Minibinder mutants against a DUF1830 domain

The target is a DUF1830 domain-containing protein from Pleurocapsales.

Target sequence: MPLNEQVVIDQTVNNMLCYYVNSTSKTQLIQVTDDLKVYWKKIVFPQQRILFEAVPEFKLEIQNNQPENIRVTKTILCQKLKVN

Starting binder: SLSEEQLEEIIFSIRLMEALNPDEITEEDLERLEEYIRAYAKFMSKEDKRKIRRELEKVLKKLMKEGIISPSMKREFLELLDQ

Co-folded model of the target and the binder:
């Protein structure tokens, strides 16, 4: 069972449910960050779907295999991943 | 045999699993890695299998040391390569 050890956030301040799909054929490492701290990391295999909670200002950073190293290839504002 | 890109992606997935902390790895992650390797097993050459086994043993040894998997689970995982 995952522990939610993140700071408790008042719902009027914007904790929200987010959804992400790795639609690629490549394995990804994703992380949710506010640029100061990585809140959590997850390996996401091709076509895998995940649900997670985040504040709209957090960023989902996607890391892929690149020549010579793993590196962030895409960053998505978590607000854009909100489940409606 | 695997294409160079396919081999690199499998090894990357294994190395990524090795780089995670134990509390960042779930049983689902291990099941998906197994499914991923199994999907390509029949296309692997002997050399492909040797390279993948070398990397996989590092991860599985670490996970066994951390108590995440048992020795029997490690053996079953490696048997994917012994077809």

All structures here are computed, and every effect comes from scoring a predicted interface, not from measurement.

1. What do Phe12Tyr and Ser13Thr do to the starting binder? Result: Predicted binding is stronger, and this mutant becomes the working design. In the binder's first helix, the Tyr12 hydroxyl adds hydrogen bonds to the backbone of target Asn64 and Asn65. Thr13 keeps serine's hydrogen bond to target Thr27 and, with its extra methyl, also reaches Phe45. Either mutation could be responsible.

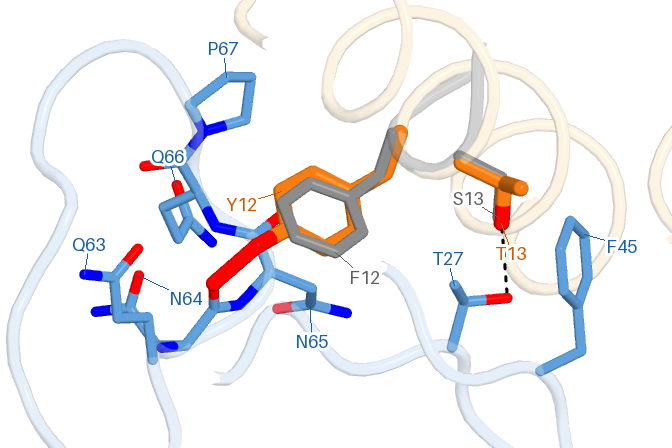
Phe12Tyr and Ser13Thr near target Thr27, Phe45, Asn64 and Asn65, with old side chains gray, new ones orange and target residues blue. Here and below, any dashes link polar atoms that lie close in one sampled model; only those that persist from model to model count as bonds in the text.

2. How does Glu28Phe, in the second helix, fare? Result: It brings a predicted loss and is dropped. Glu28 only grazes target Gln48, whereas the ring lies against Pro2 and Glu5 near the target's N-terminus. Binder Arg32 loses contact with target Gln48, which may outweigh the new packing.

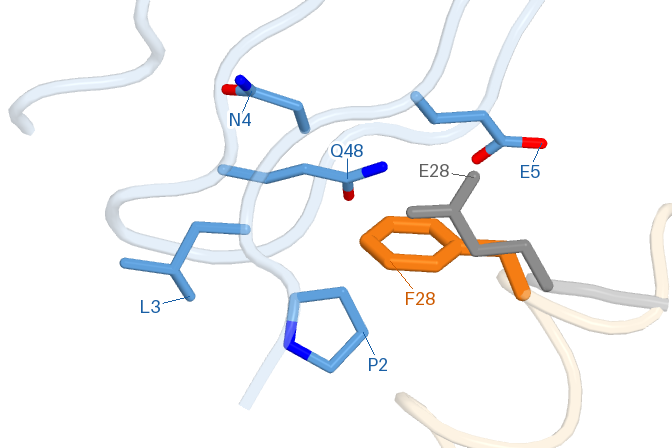
Glu28Phe with target Pro2, Glu5 and Gln48.

3. What happens with Glu9His and Asp29Met? Result: Predicted binding weakens, so the working design stays. In the first helix, His9 keeps glutamate's hydrogen bond to the backbone of target Thr27 but not the one to Asn65. In the second, uncharged Met29 still touches target Lys42 but cannot form aspartate's salt bridge. Either missing polar link might explain the outcome.

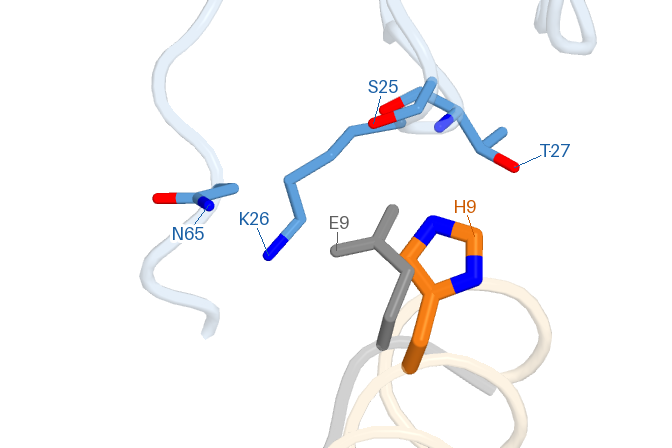
Glu9His with target Lys26, Thr27 and Asn65.

4. What comes of Tyr12Ser with Glu24Trp? Result: The pair gives a predicted gain and is carried forward. Ser12 gives up tyrosine's hydrogen bonds and only brushes target Asn65 and Pro67, while binder Thr13 gains a hydrogen bond to that asparagine. In the binder's loop, Glu24 touches target Lys41, and the broad Trp24 ring covers Trp40 as well. Both the extra room and the aromatic packing may help.

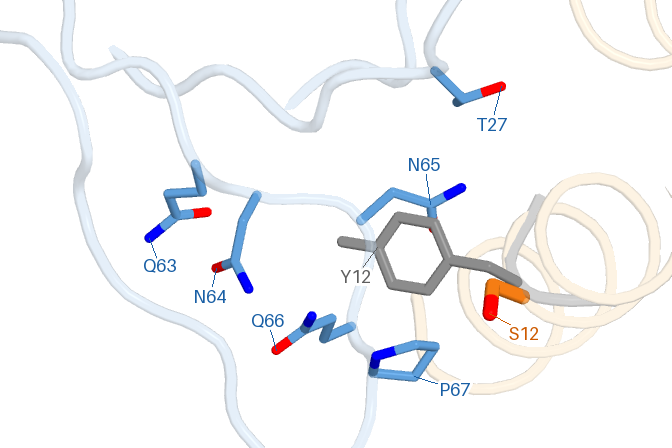
Tyr12Ser with target Asn64, Asn65 and Pro67.

5. What if Ser12Tyr is combined with Ala39Ser? Result: A large predicted loss follows, and neither is kept. The returning tyrosine rests on target Asn65 without its earlier hydrogen bonds. Binder Thr13 loses its bond to that residue, and binder Arg15 and Leu16 leave target Pro67. Position 39, in the second helix, makes no lasting contact either way, so crowding by tyrosine in this setting is plausible, though an indirect effect of Ser39 remains possible.

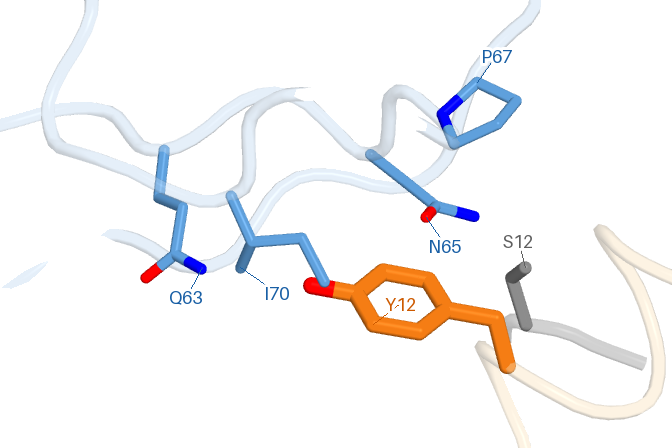
Ser12Tyr with target Asn65, Pro67 and Ile70.

6. How do Glu9Asn and Tyr36Ser perform together? Result: The mutant is predicted to bind more weakly and is set aside. Asn9 retains glutamate's contacts and adds a hydrogen bond to target Thr27. In the second helix, Tyr36 lies against target Phe45 and Pro46, which little Ser36 does not reach. Uncovering that hydrophobic patch may be the greater cost.

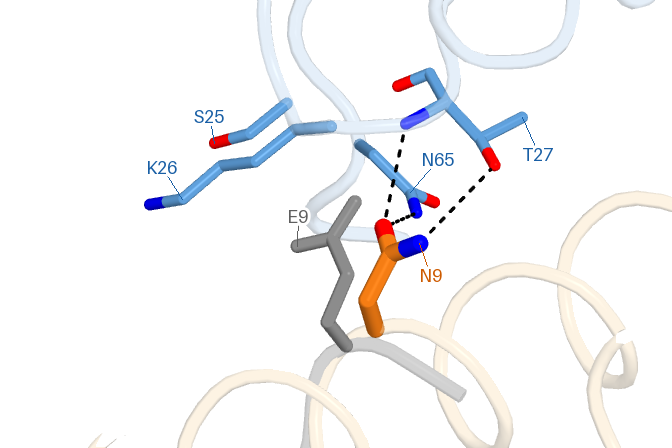
Glu9Asn with target Lys26, Thr27 and Asn65.

7. What is the effect of Glu9Lys plus Leu16Phe? Result: Predicted binding is far weaker, and both are discarded. The binder shifts on the target. Lys9 touches only target Ser25, without glutamate's hydrogen bonds. In the first helix, Leu16 sits among target Leu29, Ile43 and Pro67, while Phe16 keeps Leu29 but trades the others for Thr27 and Asn65. Reversed charge, added bulk or both could drive the shift.

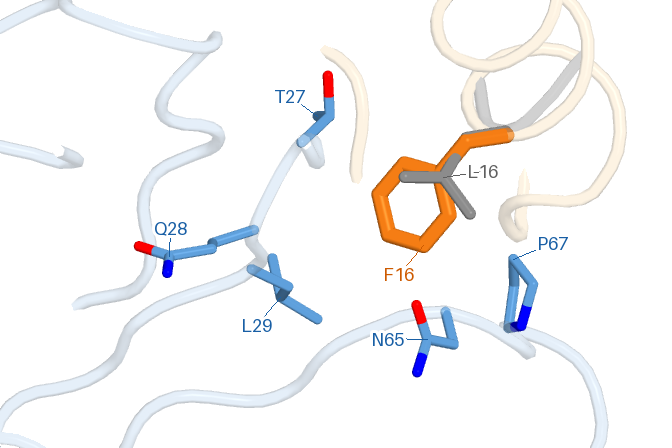
Leu16Phe with target Thr27, Leu29, Asn65 and Pro67, the old binder laid onto the new pose.

8. And Glu9Lys paired with Thr26Glu? Result: This is a predicted loss, leaving the working design unchanged. In the binder's loop, Glu26 turns threonine's faint contact with target Lys42 into a salt bridge. Lys9, however, hydrogen-bonds to target Ser25 instead of Thr27 and Asn65. A positive charge probably suits this spot beside target Lys26 poorly, and the new bridge apparently cannot compensate.

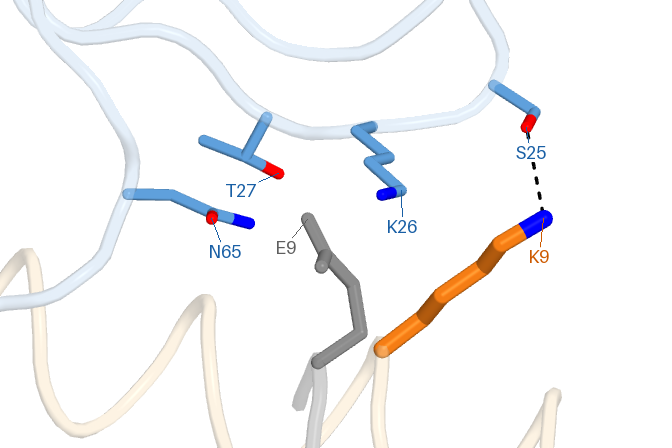
Glu9Lys with target Ser25, Lys26, Thr27 and Asn65.

9. Where do Glu9Ser and Glu28Asp lead? Result: They produce a large predicted loss and are not adopted. Ser9 holds none of glutamate's contacts, and binder Leu16 slips off target Leu29 and Ile43. Position 28 stays at the fringe with either acid, so serine's short reach is the likelier cause.

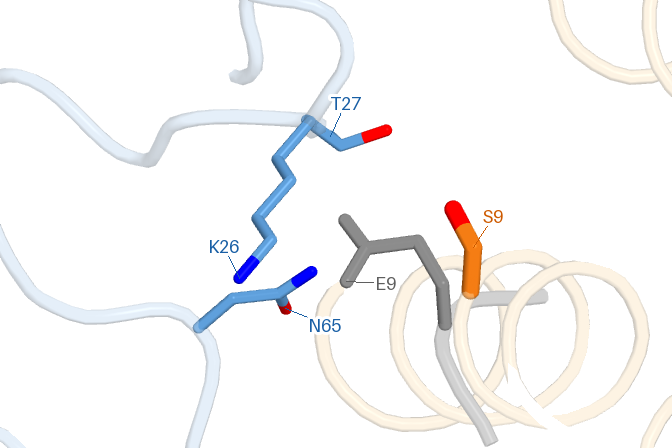
Glu9Ser with target Lys26, Thr27 and Asn65.

10. What does Glu9Asp do alone? Result: Predicted binding strengthens, making this the working design. Asp9 keeps the charge and contacts of glutamate, adding a hydrogen bond to target Thr27 and another from its own backbone to Asn65. Binder Ser12 settles against target Pro67, and binder Leu16 against target Asn65. The shorter acid seems to let the helix sit more snugly.

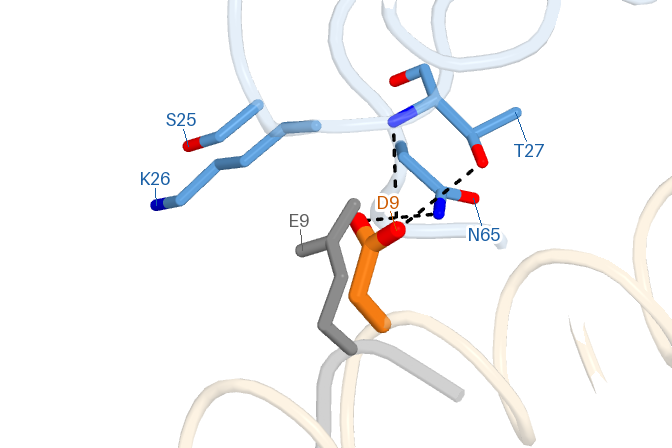
Glu9Asp with target Lys26, Thr27 and Asn65.

11. How does the design respond to Leu16Ile and Arg32Ala? Result: The predicted loss is large, and the pair is dropped. Ile16, branched closer to the backbone than leucine, no longer meets target Leu29. In the second helix, Ala32 still touches target Phe45 but lacks arginine's reach to Gln48. Both thin out the packing, and their shares cannot be separated.

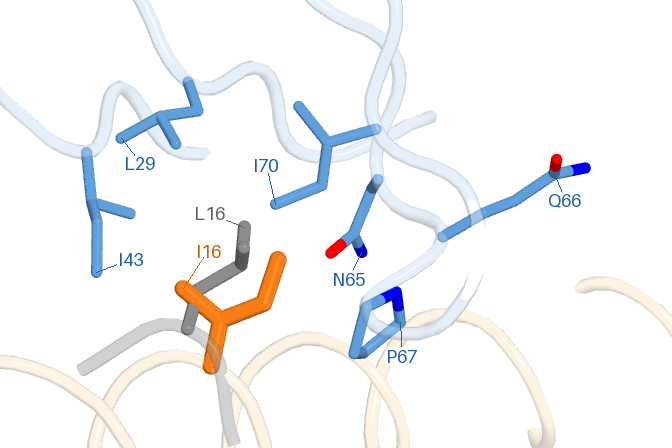
Leu16Ile with target Leu29, Ile43, Asn65 and Pro67.

12. What about Leu16Phe by itself? Result: Binding is predicted to be much weaker, so leucine stays. Phe16 touches all of leucine's target partners plus Ile70, and binder Ser12 gains a hydrogen bond to the backbone of target Asn65. These contacts do not explain the loss, though the rigid ring may fit the space less well.

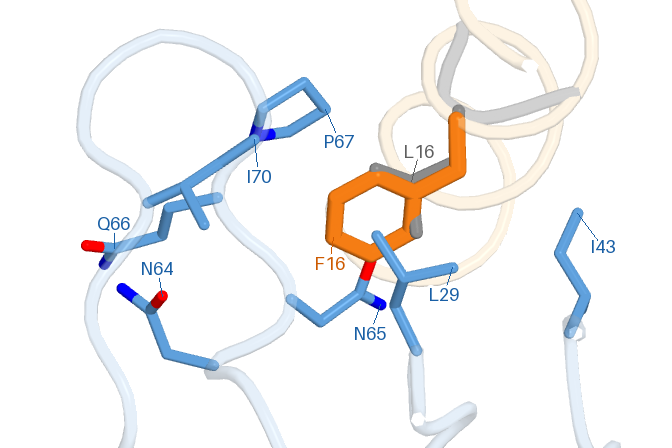
Leu16Phe with target Leu29, Ile43, Pro67 and Ile70.

13. What follows from Asp9Asn and Trp24Glu? Result: Predicted binding falls sharply, and the working design stands. Neutral Asn9 bonds to the backbone of target Ser25 instead of to Thr27 and Asn65, while Glu24 gives up tryptophan's contact with target Trp40 and only skims Lys41. Asparagine does make aspartate-like bonds in mutant 6, so its placement seems to depend on the rest of the binder.

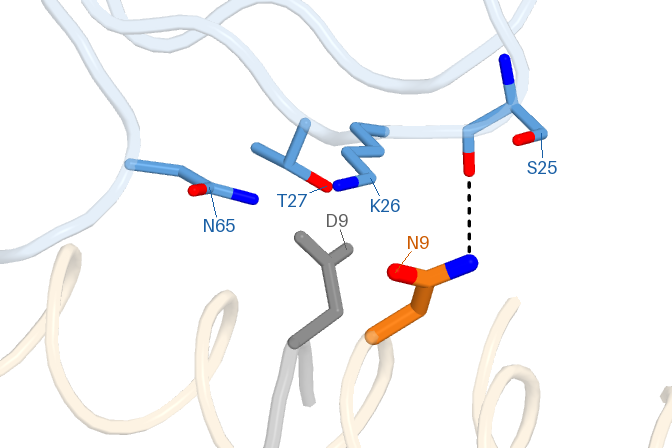
Asp9Asn with target Ser25, Lys26, Thr27 and Asn65.

14. How does Asp9Gln fare alongside Tyr36Ser? Result: The mutant shows a large predicted loss and is not kept. The longer, uncharged Gln9 still hydrogen-bonds to target Thr27 but lets go of its backbone and of Asn65. Ser36 again leaves target Phe45 and Pro46 uncovered. Both mutations may contribute.

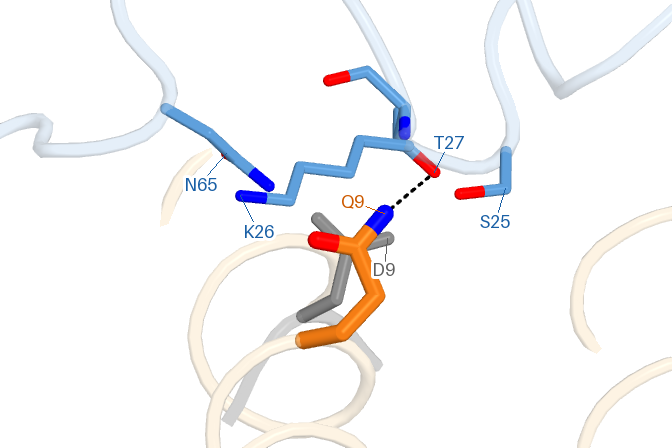
Asp9Gln with target Lys26, Thr27 and Asn65.

15. What do Asp9Ser and Leu16Ile do together? Result: Much weaker binding is predicted, and neither is retained. Ser9 loses aspartate's hydrogen bonds and merely grazes target Ser25. Ile16 holds target Leu29, Ile43 and Pro67 this time, but not Asn65, which also loses its bond to binder Thr13. The broken polar network is a likely cause, although isoleucine may add to it.

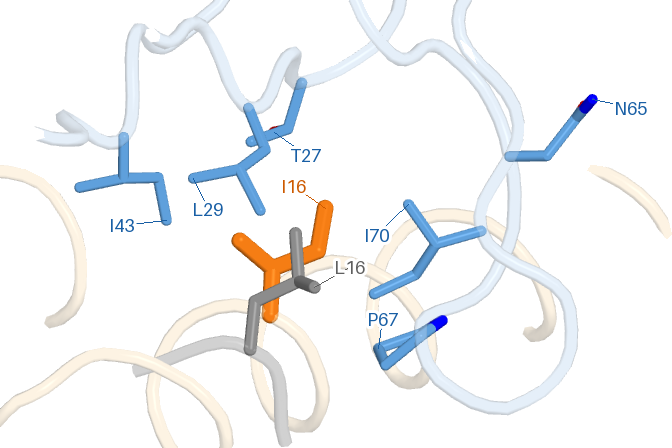
Leu16Ile with target Leu29, Ile43, Asn65 and Pro67.

16. What happens with Asp9Gly alone? Result: It gives a large predicted loss, so aspartate remains. With no side chain, Gly9 makes no stable target contact, and a new hydrogen bond from binder Ser12 to target Asn65 is apparently no substitute. This points to aspartate as an anchor, though glycine may also loosen the helix.

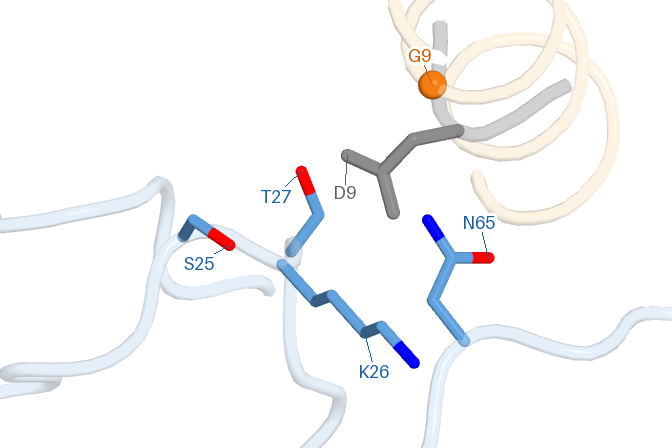
Asp9Gly with target Lys26, Thr27 and Asn65.

The best design overall is mutant 10, which differs from the start by Glu9Asp, Phe12Ser, Ser13Thr and Glu24Trp. Its predicted binding is far stronger, and its interface is modelled with confidence.

Final binder: SLSEEQLEDIISTIRLMEALNPDWITEEDLERLEEYIRAYAKFMSKEDKRKIRRELEKVLKKLMKEGIISPSMKREFLELLDQ

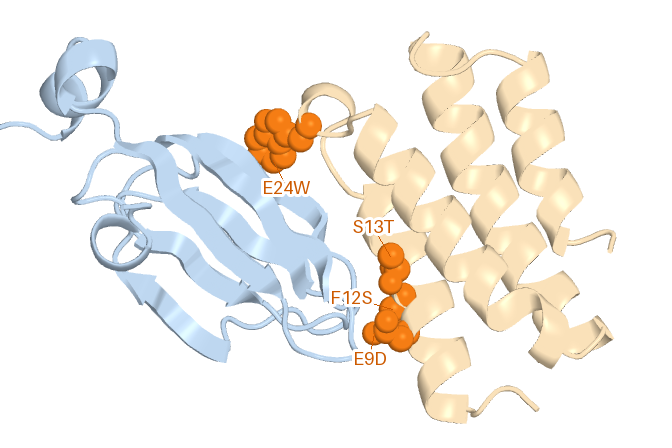
The final complex, with the target pale blue, the binder pale orange and side chains that differ from the start as orange spheres.

What does this target want from a binder? The predictions favor a short acid at binder position 9, beside target Lys26 and hydrogen-bonded to Thr27 and Asn65, with Thr13 bonding to the same pair. They favor leucine at binder position 16, nestled among target Leu29, Ile43 and Pro67. These are the best-supported anchors, since Asp9Gly and Leu16Phe each cause a large predicted loss alone.

Less certainly, because the evidence comes from paired mutations, the predictions favor a small residue at 12, tryptophan at 24 against target Trp40 and Lys41, an acid at 29 facing target Lys42, and Arg32 and Tyr36 around target Phe45. They argue against phenylalanine at 16 or 28 and glycine at 9, and probably against a basic or very small residue at 9, isoleucine at 16, and trimming the side chains that cover target Phe45.